The target is a DUF2889 domain-containing protein from Methanosarcinales.

Target sequence: MLHINELTEEIAMSNLLEGDCREIISRKIESSVKQCDGLLHTTVSQIDTLHADPPVKYEFSIVGEFDENLVLREIRVTKMEGSRGDICYPAKEALQALVGTQVGTGFNTKMREVYGPSGCMHFPALLEQMATMAFRSRLAEVLRTKGKEAFIQFNQDLFKGKCVGYR

Starting binder sequence: NKYEKMLDAFKEMYAIVYQNLDPEDAEEAKREFNEALDLFYNKGEQKKAISLASQTLNKFVDRVEADIRGEGHHH

Co-folded model of the target and the binder:
Amino acid sequence: MLHINELTEEIAMSNLLEGDCREIISRKIESSVKQCDGLLHTTVSQIDTLHADPPVKYEFSIVGEFDENLVLREIRVTKMEGSRGDICYPAKEALQALVGTQVGTGFNTKMREVYGPSGCMHFPALLEQMATMAFRSRLAEVLRTKGKEAFIQFNQDLFKGKCVGYR
Amino acid sequence: NKYEKMLDAFKEMYAIVYQNLDPEDAEEAKREFNEALDLFYNKGEQKKAISLASQTLNKFVDRVEADIRGEGHHH
């Protein structure tokens, strides 16, 4: 049984943190990469919730298939919902222009060529996440298959100077 | 040995990173990674070579990711 003073302090701290805040907008970004027959299937989704009354949601999901050289072979929109989604609907077919590009500068240049003038910010954000996840996953798979020592060394150097605990 | 396995992993990672750098960065990465290979194969400095290879890879992984975001750090 908790001491009365300890319980009172916990309740007061909890109420202060929760009672002073109202959520206005939230964004959830989820991404995953699956390796299927030597290809990387990268899924990225974003859900924006405007916490109005009633709440307003915008939902976007993209799946991209990269080969082992990180060339995009296939891409499609798997979800595109919400009142603001109609602004990006004409741009959804433009995703095919990215097929054949490698991640990095070539991918970004083509992406900006297709979407930069339009002002559509939803697809560029998802596409950047998709390409980053594919790139990191390809590298992580090498480290997983080649041994624990390389994995440890690389990750220690990755955080050096970027994280206080790895200085 | 352990260092040889580590270098093999880093060589494979380097090939992936190199393919995804713009030409300027790719030439820089080539020079720096070859320095690590020289330390390993020609100077008998295996541990030092592994450290340099790992650090070089981390540097250029960051550049590919920055390029993906259109934030490339150019000189």
């Amino acid at each position: 049984m908790l001491h009365i003073n300890e319980l009172t302090e916990e309740i007061a701290m909890s109420n202060l943190l929760e009672g002073d805040c109202r959520e206005i907008i939230s964004r959830k970004i989820e991404s995953s990469v699956k390796q299927c027959d030597g290809l990387l299937h990268t899924t990225v989704s974003q859900i924006d919730t405007l916490h109005a009354d009633p709440p307003v949601k915008y939902e976007f999901s993209i799946v991209g298939e990269f080969d082992e050289n990180l060339v995009l072979r296939e891409i499609r929109v798997t979800k595109m919902e919400g009142s603001r989604g109609d602004i990006c609907y004409p741009a959804k077919e433009a995703l095919q222009a990215l097929v054949g590009t490698q991640v990095g500068t070539g991918f970004n240049t083509k992406m900006r060529e297709v979407y930069g003038p339009s002002g559509c910010m939803h697809f560029p954000a998802l596409l950047e996440q998709m390409a980053t996840m594919a790139f990191r996953s390809r590298l992580a798979e090498v480290l997983r298959t080649k041994g624990k020592e390389a994995f440890i060394q690389f990750n220690q150097d990755l955080f050096k100077g970027k994280c206080v605990g790895y200085r | 040995n352990k260092y040889e396995k580590m270098l093999d992993a880093f060589k494979e990672m380097y090939a992936i990173v190199y393919q995804n750098l713009d030409p300027e960065d790719a030439e820089e990465a080539k020079r720096e990674f070859n320095e690590a290979l020289d330390l390993f194969y020609n100077k008998g400095e295996q541990k030092k070579a592994i450290s340099l290879a790992s650090q070089t890879l981390n540097k250029f992984v960051d550049r590919v990711e920055a390029d993906i975001r259109g934030e490339g750090h150019h000189h």

All structures and binding effects described here are computed estimates that only experiments could confirm.

## Round 1: N20Y/D62M

Swapping N20Y/D62M into the starting binder is predicted to diminish binding. In helix 1, Y20 extends asparagine's contact with target V103 to L70, Q102, F135 and the N69 backbone. In helix 3, M62 still touches target K162 but cannot form aspartate's salt bridge. Neither swap can be blamed alone, and the starting design remains the incumbent.

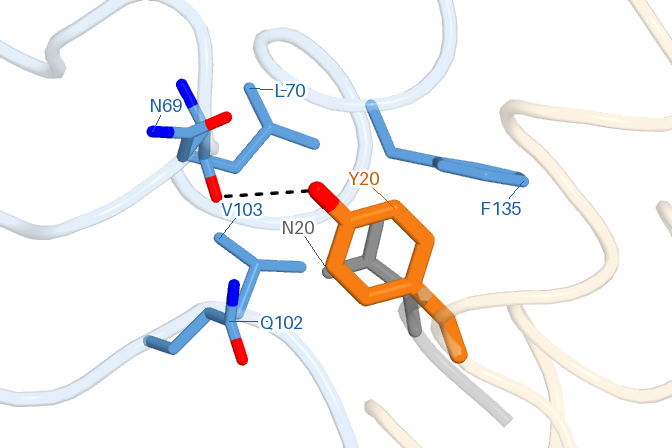
N20Y with the old side chain gray, the new one orange, and target N69, L70, Q102, V103 and F135 blue. Throughout, dashed lines are the polar contacts of just the one model drawn; the discussion ignores those that don't recur across predictions.

## Round 2: M6W/N58M/R69N

With M6W/N58M/R69N, the modelled interface deteriorates. Binder W6 keeps methionine's partners, while N69 largely withdraws from target E128. M58 lacks the amide that hydrogen-bonded to the backbone of target F154 and L158, a plausible cost. Binder F10 and I50 also lose packing.

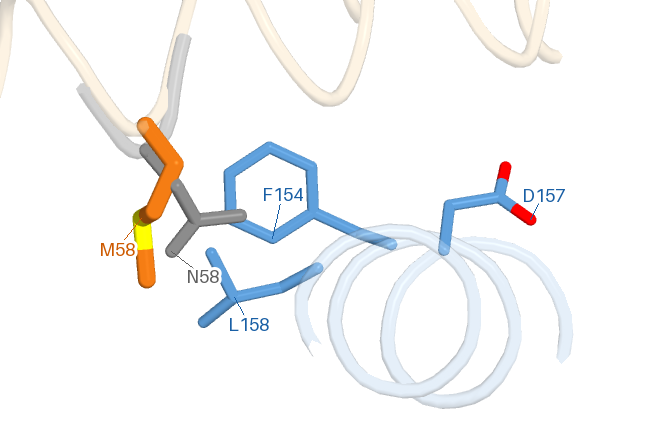
N58M beside target F154, D157 and L158.

## Round 3: Q19A/D62N

Q19A/D62N performs on par with the incumbent in silico and is not retained. Position 19 only grazes the target with either residue. Neutral N62 gives up the salt bridge to target K162, suggesting that this charge pair is dispensable.

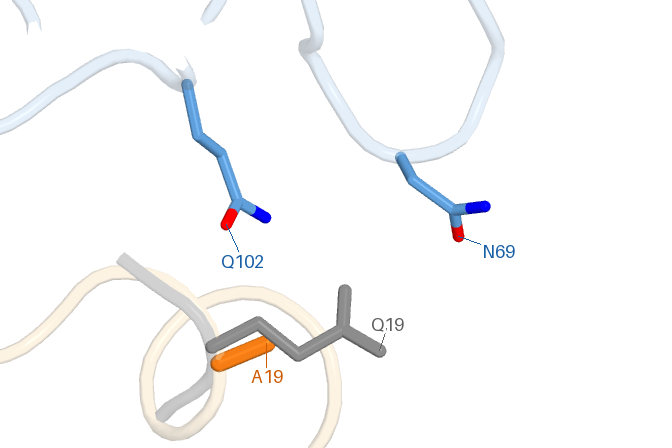
Q19A near target N69 and Q102.

## Round 4: E12V/S54A

E12V/S54A leaves predicted binding essentially unchanged, so the incumbent stays. V12 still rests on target V142 but loses the K146 salt bridge, and A54 cannot hydrogen-bond to target D157. These polar links may matter little, or new packing between binder F10 and target F154 may compensate.

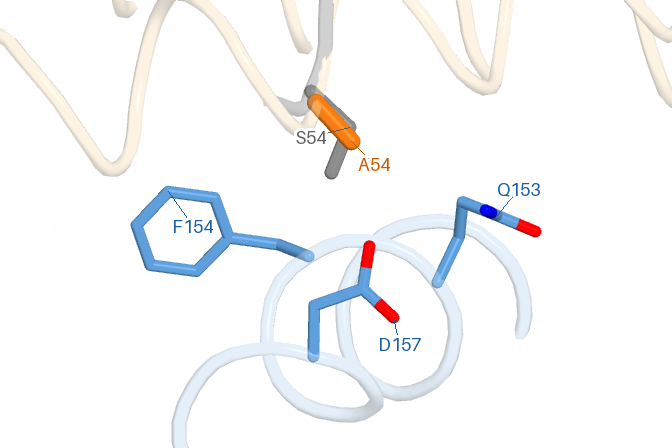
S54A beside target Q153, F154 and D157.

## Round 5: V17A/E65P/I68Y

V17A/E65P/I68Y severely underperforms in silico, yielding no reliable bound arrangement. Proline removes the salt bridge from E65 to target R136 and probably distorts helix 3. Tyrosine may be too bulky where I68 sat against target V103, E128 and A131. Alanine shortens a side chain that touched target L139.

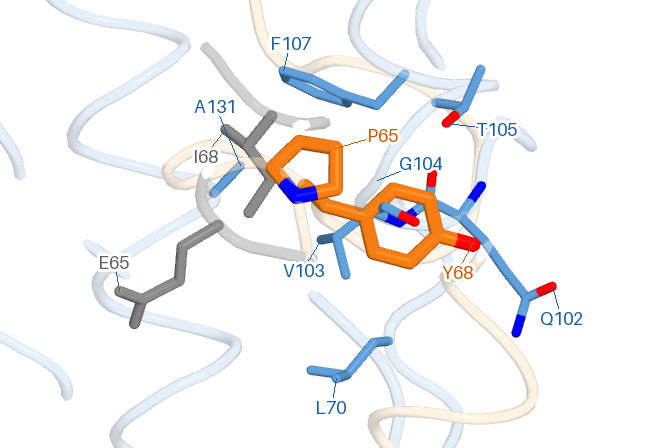
I68Y/E65P laid onto the earlier design's pose, near target L70, Q102 to T105, F107 and A131.

## Round 6: I50Q/V61F

The modelled interface deteriorates sharply with I50Q/V61F. F61 reaches beyond valine's partners, target F135 and L139, to R136, F154 and L158. However, binder N58 loses its hydrogen bond to target F154, and binder positions 6, 10 and 50 loosen from target Q153. The larger ring may wedge the surfaces apart, though I50Q could also contribute.

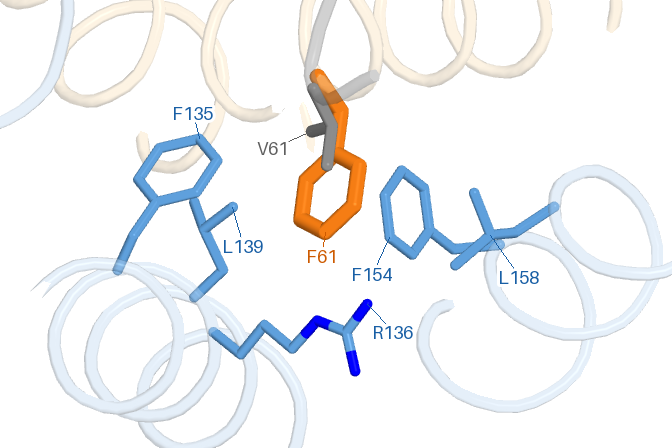
V61F among target F135, R136, L139, F154 and L158.

## Round 7: I68T/R69Y

I68T/R69Y is predicted to diminish binding. At the end of helix 3, T68 gains a hydrogen bond to the target G104 backbone, and Y69 gains one to target T132. These apparently fail to repay the loss of isoleucine's packing against target V103, E128 and A131.

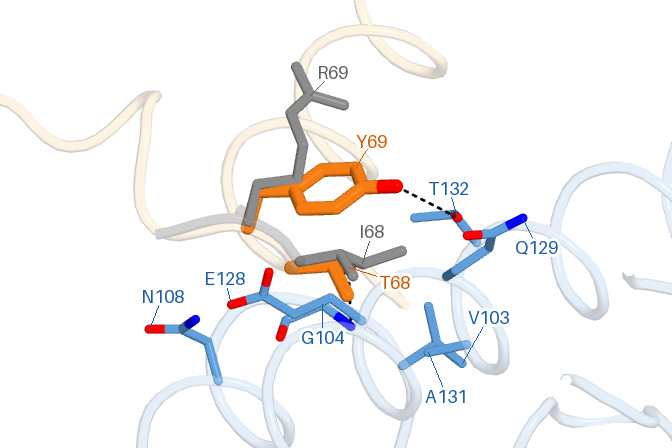
I68T/R69Y near target V103, G104, N108, E128, A131 and T132.

## Round 8: V17A/N20R

V17A/N20R outperforms the incumbent in silico and replaces it. Where asparagine touched only target V103, R20 lies across L70, V103, G104 and F135 and hydrogen-bonds to the backbone of N69 and V103. Its own backbone pairs with target T105. Arginine's long stem and polar tip seem well suited to these loops. A17 gives up target L139 while binder I16 gains F135, so either swap may contribute.

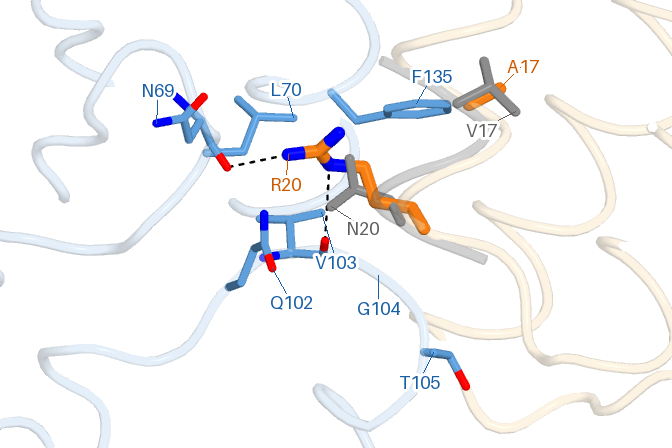
N20R/V17A beside target N69, L70, Q102 to T105 and F135.

## Round 9: Q19K/Q55I/T56I

Q19K/Q55I/T56I is predicted to boost binding and becomes the incumbent. Glutamine 55 barely reached target D157, whereas I55 packs against D157 and K160, probably along their carbon stems. K19 only brushes the target, and I56 makes no lasting contact. I55 is thus the most visible explanation, although it is not tested alone.

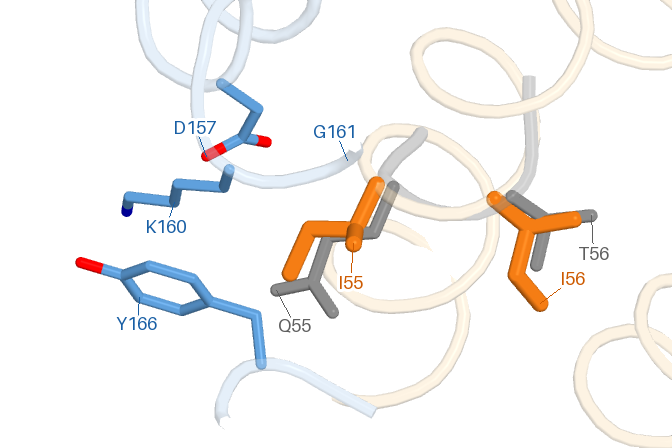
Q55I/T56I near target D157, K160, G161 and Y166.

## Round 10: N1S/R20N

N1S/R20N underperforms in silico. The binder's first residue stays clear of the target, pointing to position 20 as the cause. Asparagine touches only target Q102 and V103, surrendering arginine's backbone hydrogen bonds and its coverage of L70 and F135.

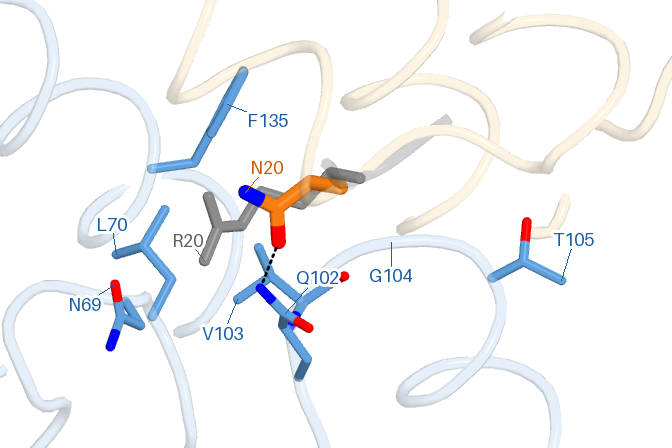
R20N beside target N69, L70, Q102 to T105 and F135.

## Round 11: V61T/D67W

Under V61T/D67W, the modelled interface deteriorates. T61 keeps valine's contacts and hydrogen-bonds to target R136, but its hydroxyl may sit poorly beside nonpolar F135 and L139. W67 settles on target T105, while binder R20 loses its backbone bond to that residue. Either change could be responsible.

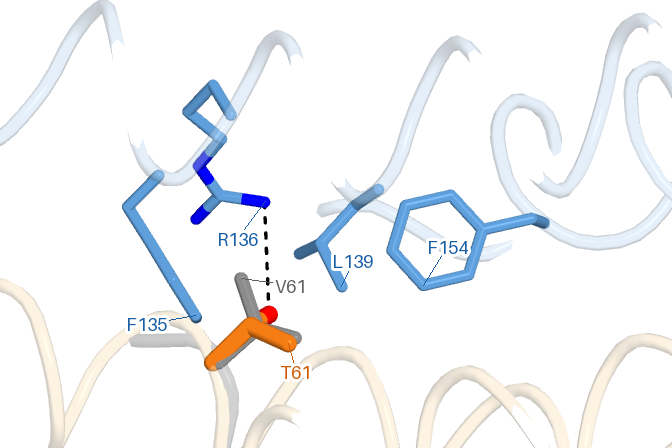
V61T among target F135, R136, L139 and F154.

## Round 12: R20Y/I55K/N58H

R20Y/I55K/N58H is predicted to diminish binding substantially. Y20 keeps a hydrogen bond to target N69 but loses those to V103 and T105. K55 replaces nonpolar packing with a positive charge near target K160, which should repel it. H58 still hydrogen-bonds to the target backbone, making it a less obvious culprit.

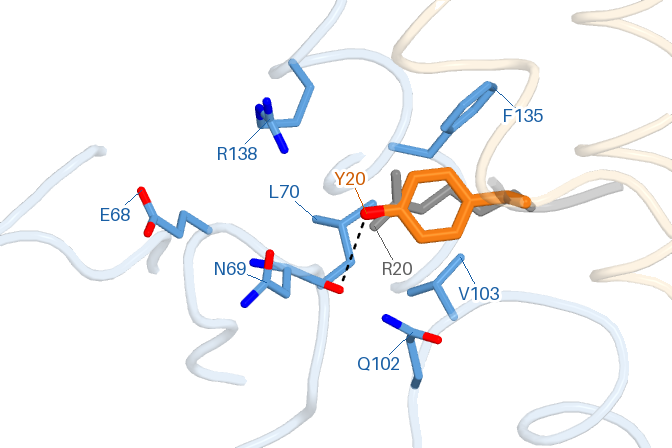
R20Y near target N69, L70, Q102, V103 and F135.

## Round 13: R20L/K48E/D62L

With R20L/K48E/D62L, the modelled interface holds steady, and the incumbent stands. L20 covers target L70, Q102, V103 and F135 without hydrogen bonds, suggesting that packing supplies much of arginine's benefit. L62 trades a salt bridge to target R136 for contact with G161 and K162, which could mask a loss. Binder position 48 stays off the interface.

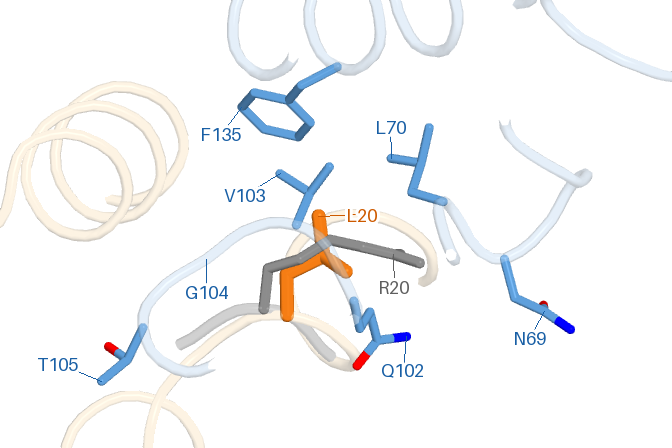
R20L beside target N69, L70, Q102 to T105 and F135.

## Round 14: E28Y/G70T

E28Y/G70T underperforms the incumbent in silico. Position 28, in helix 2, has no stable target contact before or after, and T70, just past helix 3, adds a backbone hydrogen bond to target N108. The contacts do not explain the decline.

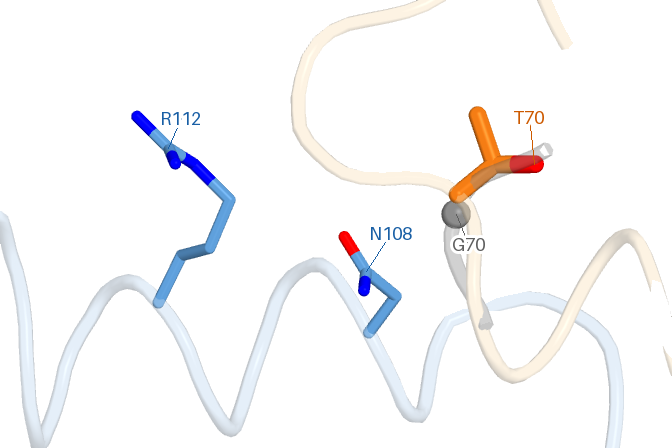
G70T near target N108 and R112.

## Round 15: I16D/R20Y

I16D/R20Y causes the modelled interface to deteriorate markedly. D16 forms a salt bridge with target R138 but abandons isoleucine's packing on F135 and L139, and Y20 makes none of arginine's hydrogen bonds. Binder F10, E12 and M13 also shed contacts. A charge at this largely nonpolar site may unsettle helix 1.

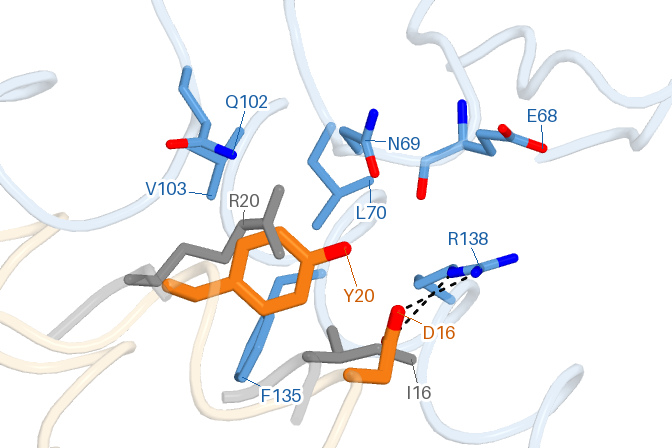
R20Y/I16D near target N69, L70, Q102, V103, F135 and R138.

## Round 16: I16L/K59P

Predicted binding diminishes steeply with I16L/K59P. L16 retains target R138 and L139 but misses F135. P59 loses lysine's contact with target G161 and, lacking a backbone NH, probably disrupts helix 3. Consistent with this, binder I50 and S54 lose contacts with target Q153, although leucine may share the blame.

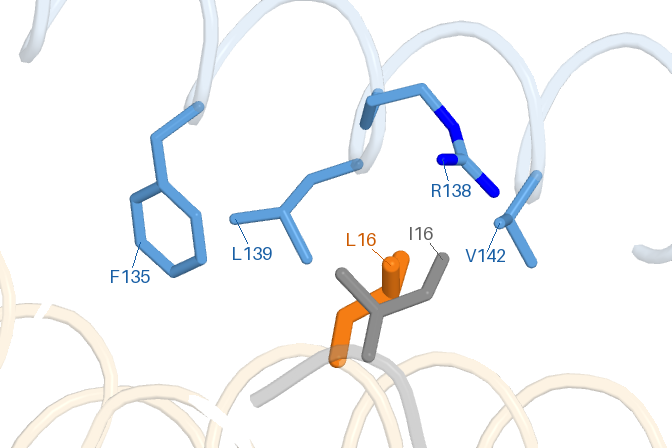
I16L beside target F135, R138, L139 and V142.

## Round 17: I16V/D22E

I16V/D22E underperforms in silico. V16 touches the same target residues as isoleucine, F135, R138 and L139, and binder loop position 22 still only skims target T105. The contacts give no clear cause, though the smaller valine may fill its site less completely.

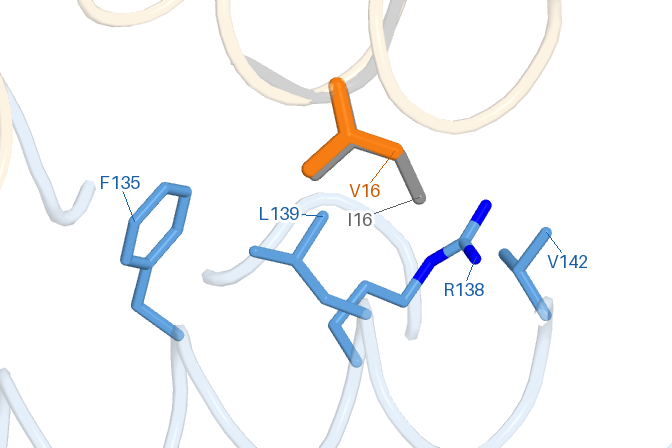
I16V beside target F135, R138, L139 and V142.

## The final design

The best design comes from round 9. It carries V17A/Q19K/N20R/Q55I/T56I and far outperforms the starting binder in silico, with a confidently modelled interface.

Final binder sequence: NKYEKMLDAFKEMYAIAYKRLDPEDAEEAKREFNEALDLFYNKGEQKKAISLASIILNKFVDRVEADIRGEGHHH

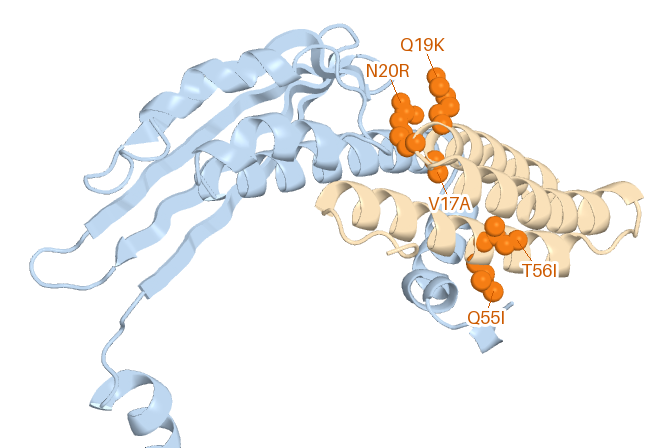
The whole final complex, with the target pale blue, the binder pale orange and side chains that differ from the start as orange spheres.

The predictions favor nonpolar side chains on binder helices 1 and 3 against the target surface around F135, L139 and F154. Binder F10, M13, I16, L57, V61 and V64 cover this patch, flanked by M6 and I50 on target Q153 and I68 near target V103. Isoleucine at 16 and 68 and valine at 61 are preferred, although their replacements always came with other swaps.

Around this core, the models favor arginine at binder position 20, with leucine a possible alternative, to cover target L70, V103 and F135. They also favor isoleucine at 55 against target D157 and K160, and asparagine at 58 to bond with the target backbone. Binder E65 keeps its salt bridge to target R136, whereas those from binder positions 12 and 62 appear dispensable.

The predictions discourage proline within helix 3, aromatic bulk at 61 or 68, polar residues at 16, 61 or 68, tyrosine at 20, and a positive charge facing target K160. An added hydrogen bond or salt bridge rarely appears to make up for lost nonpolar fit.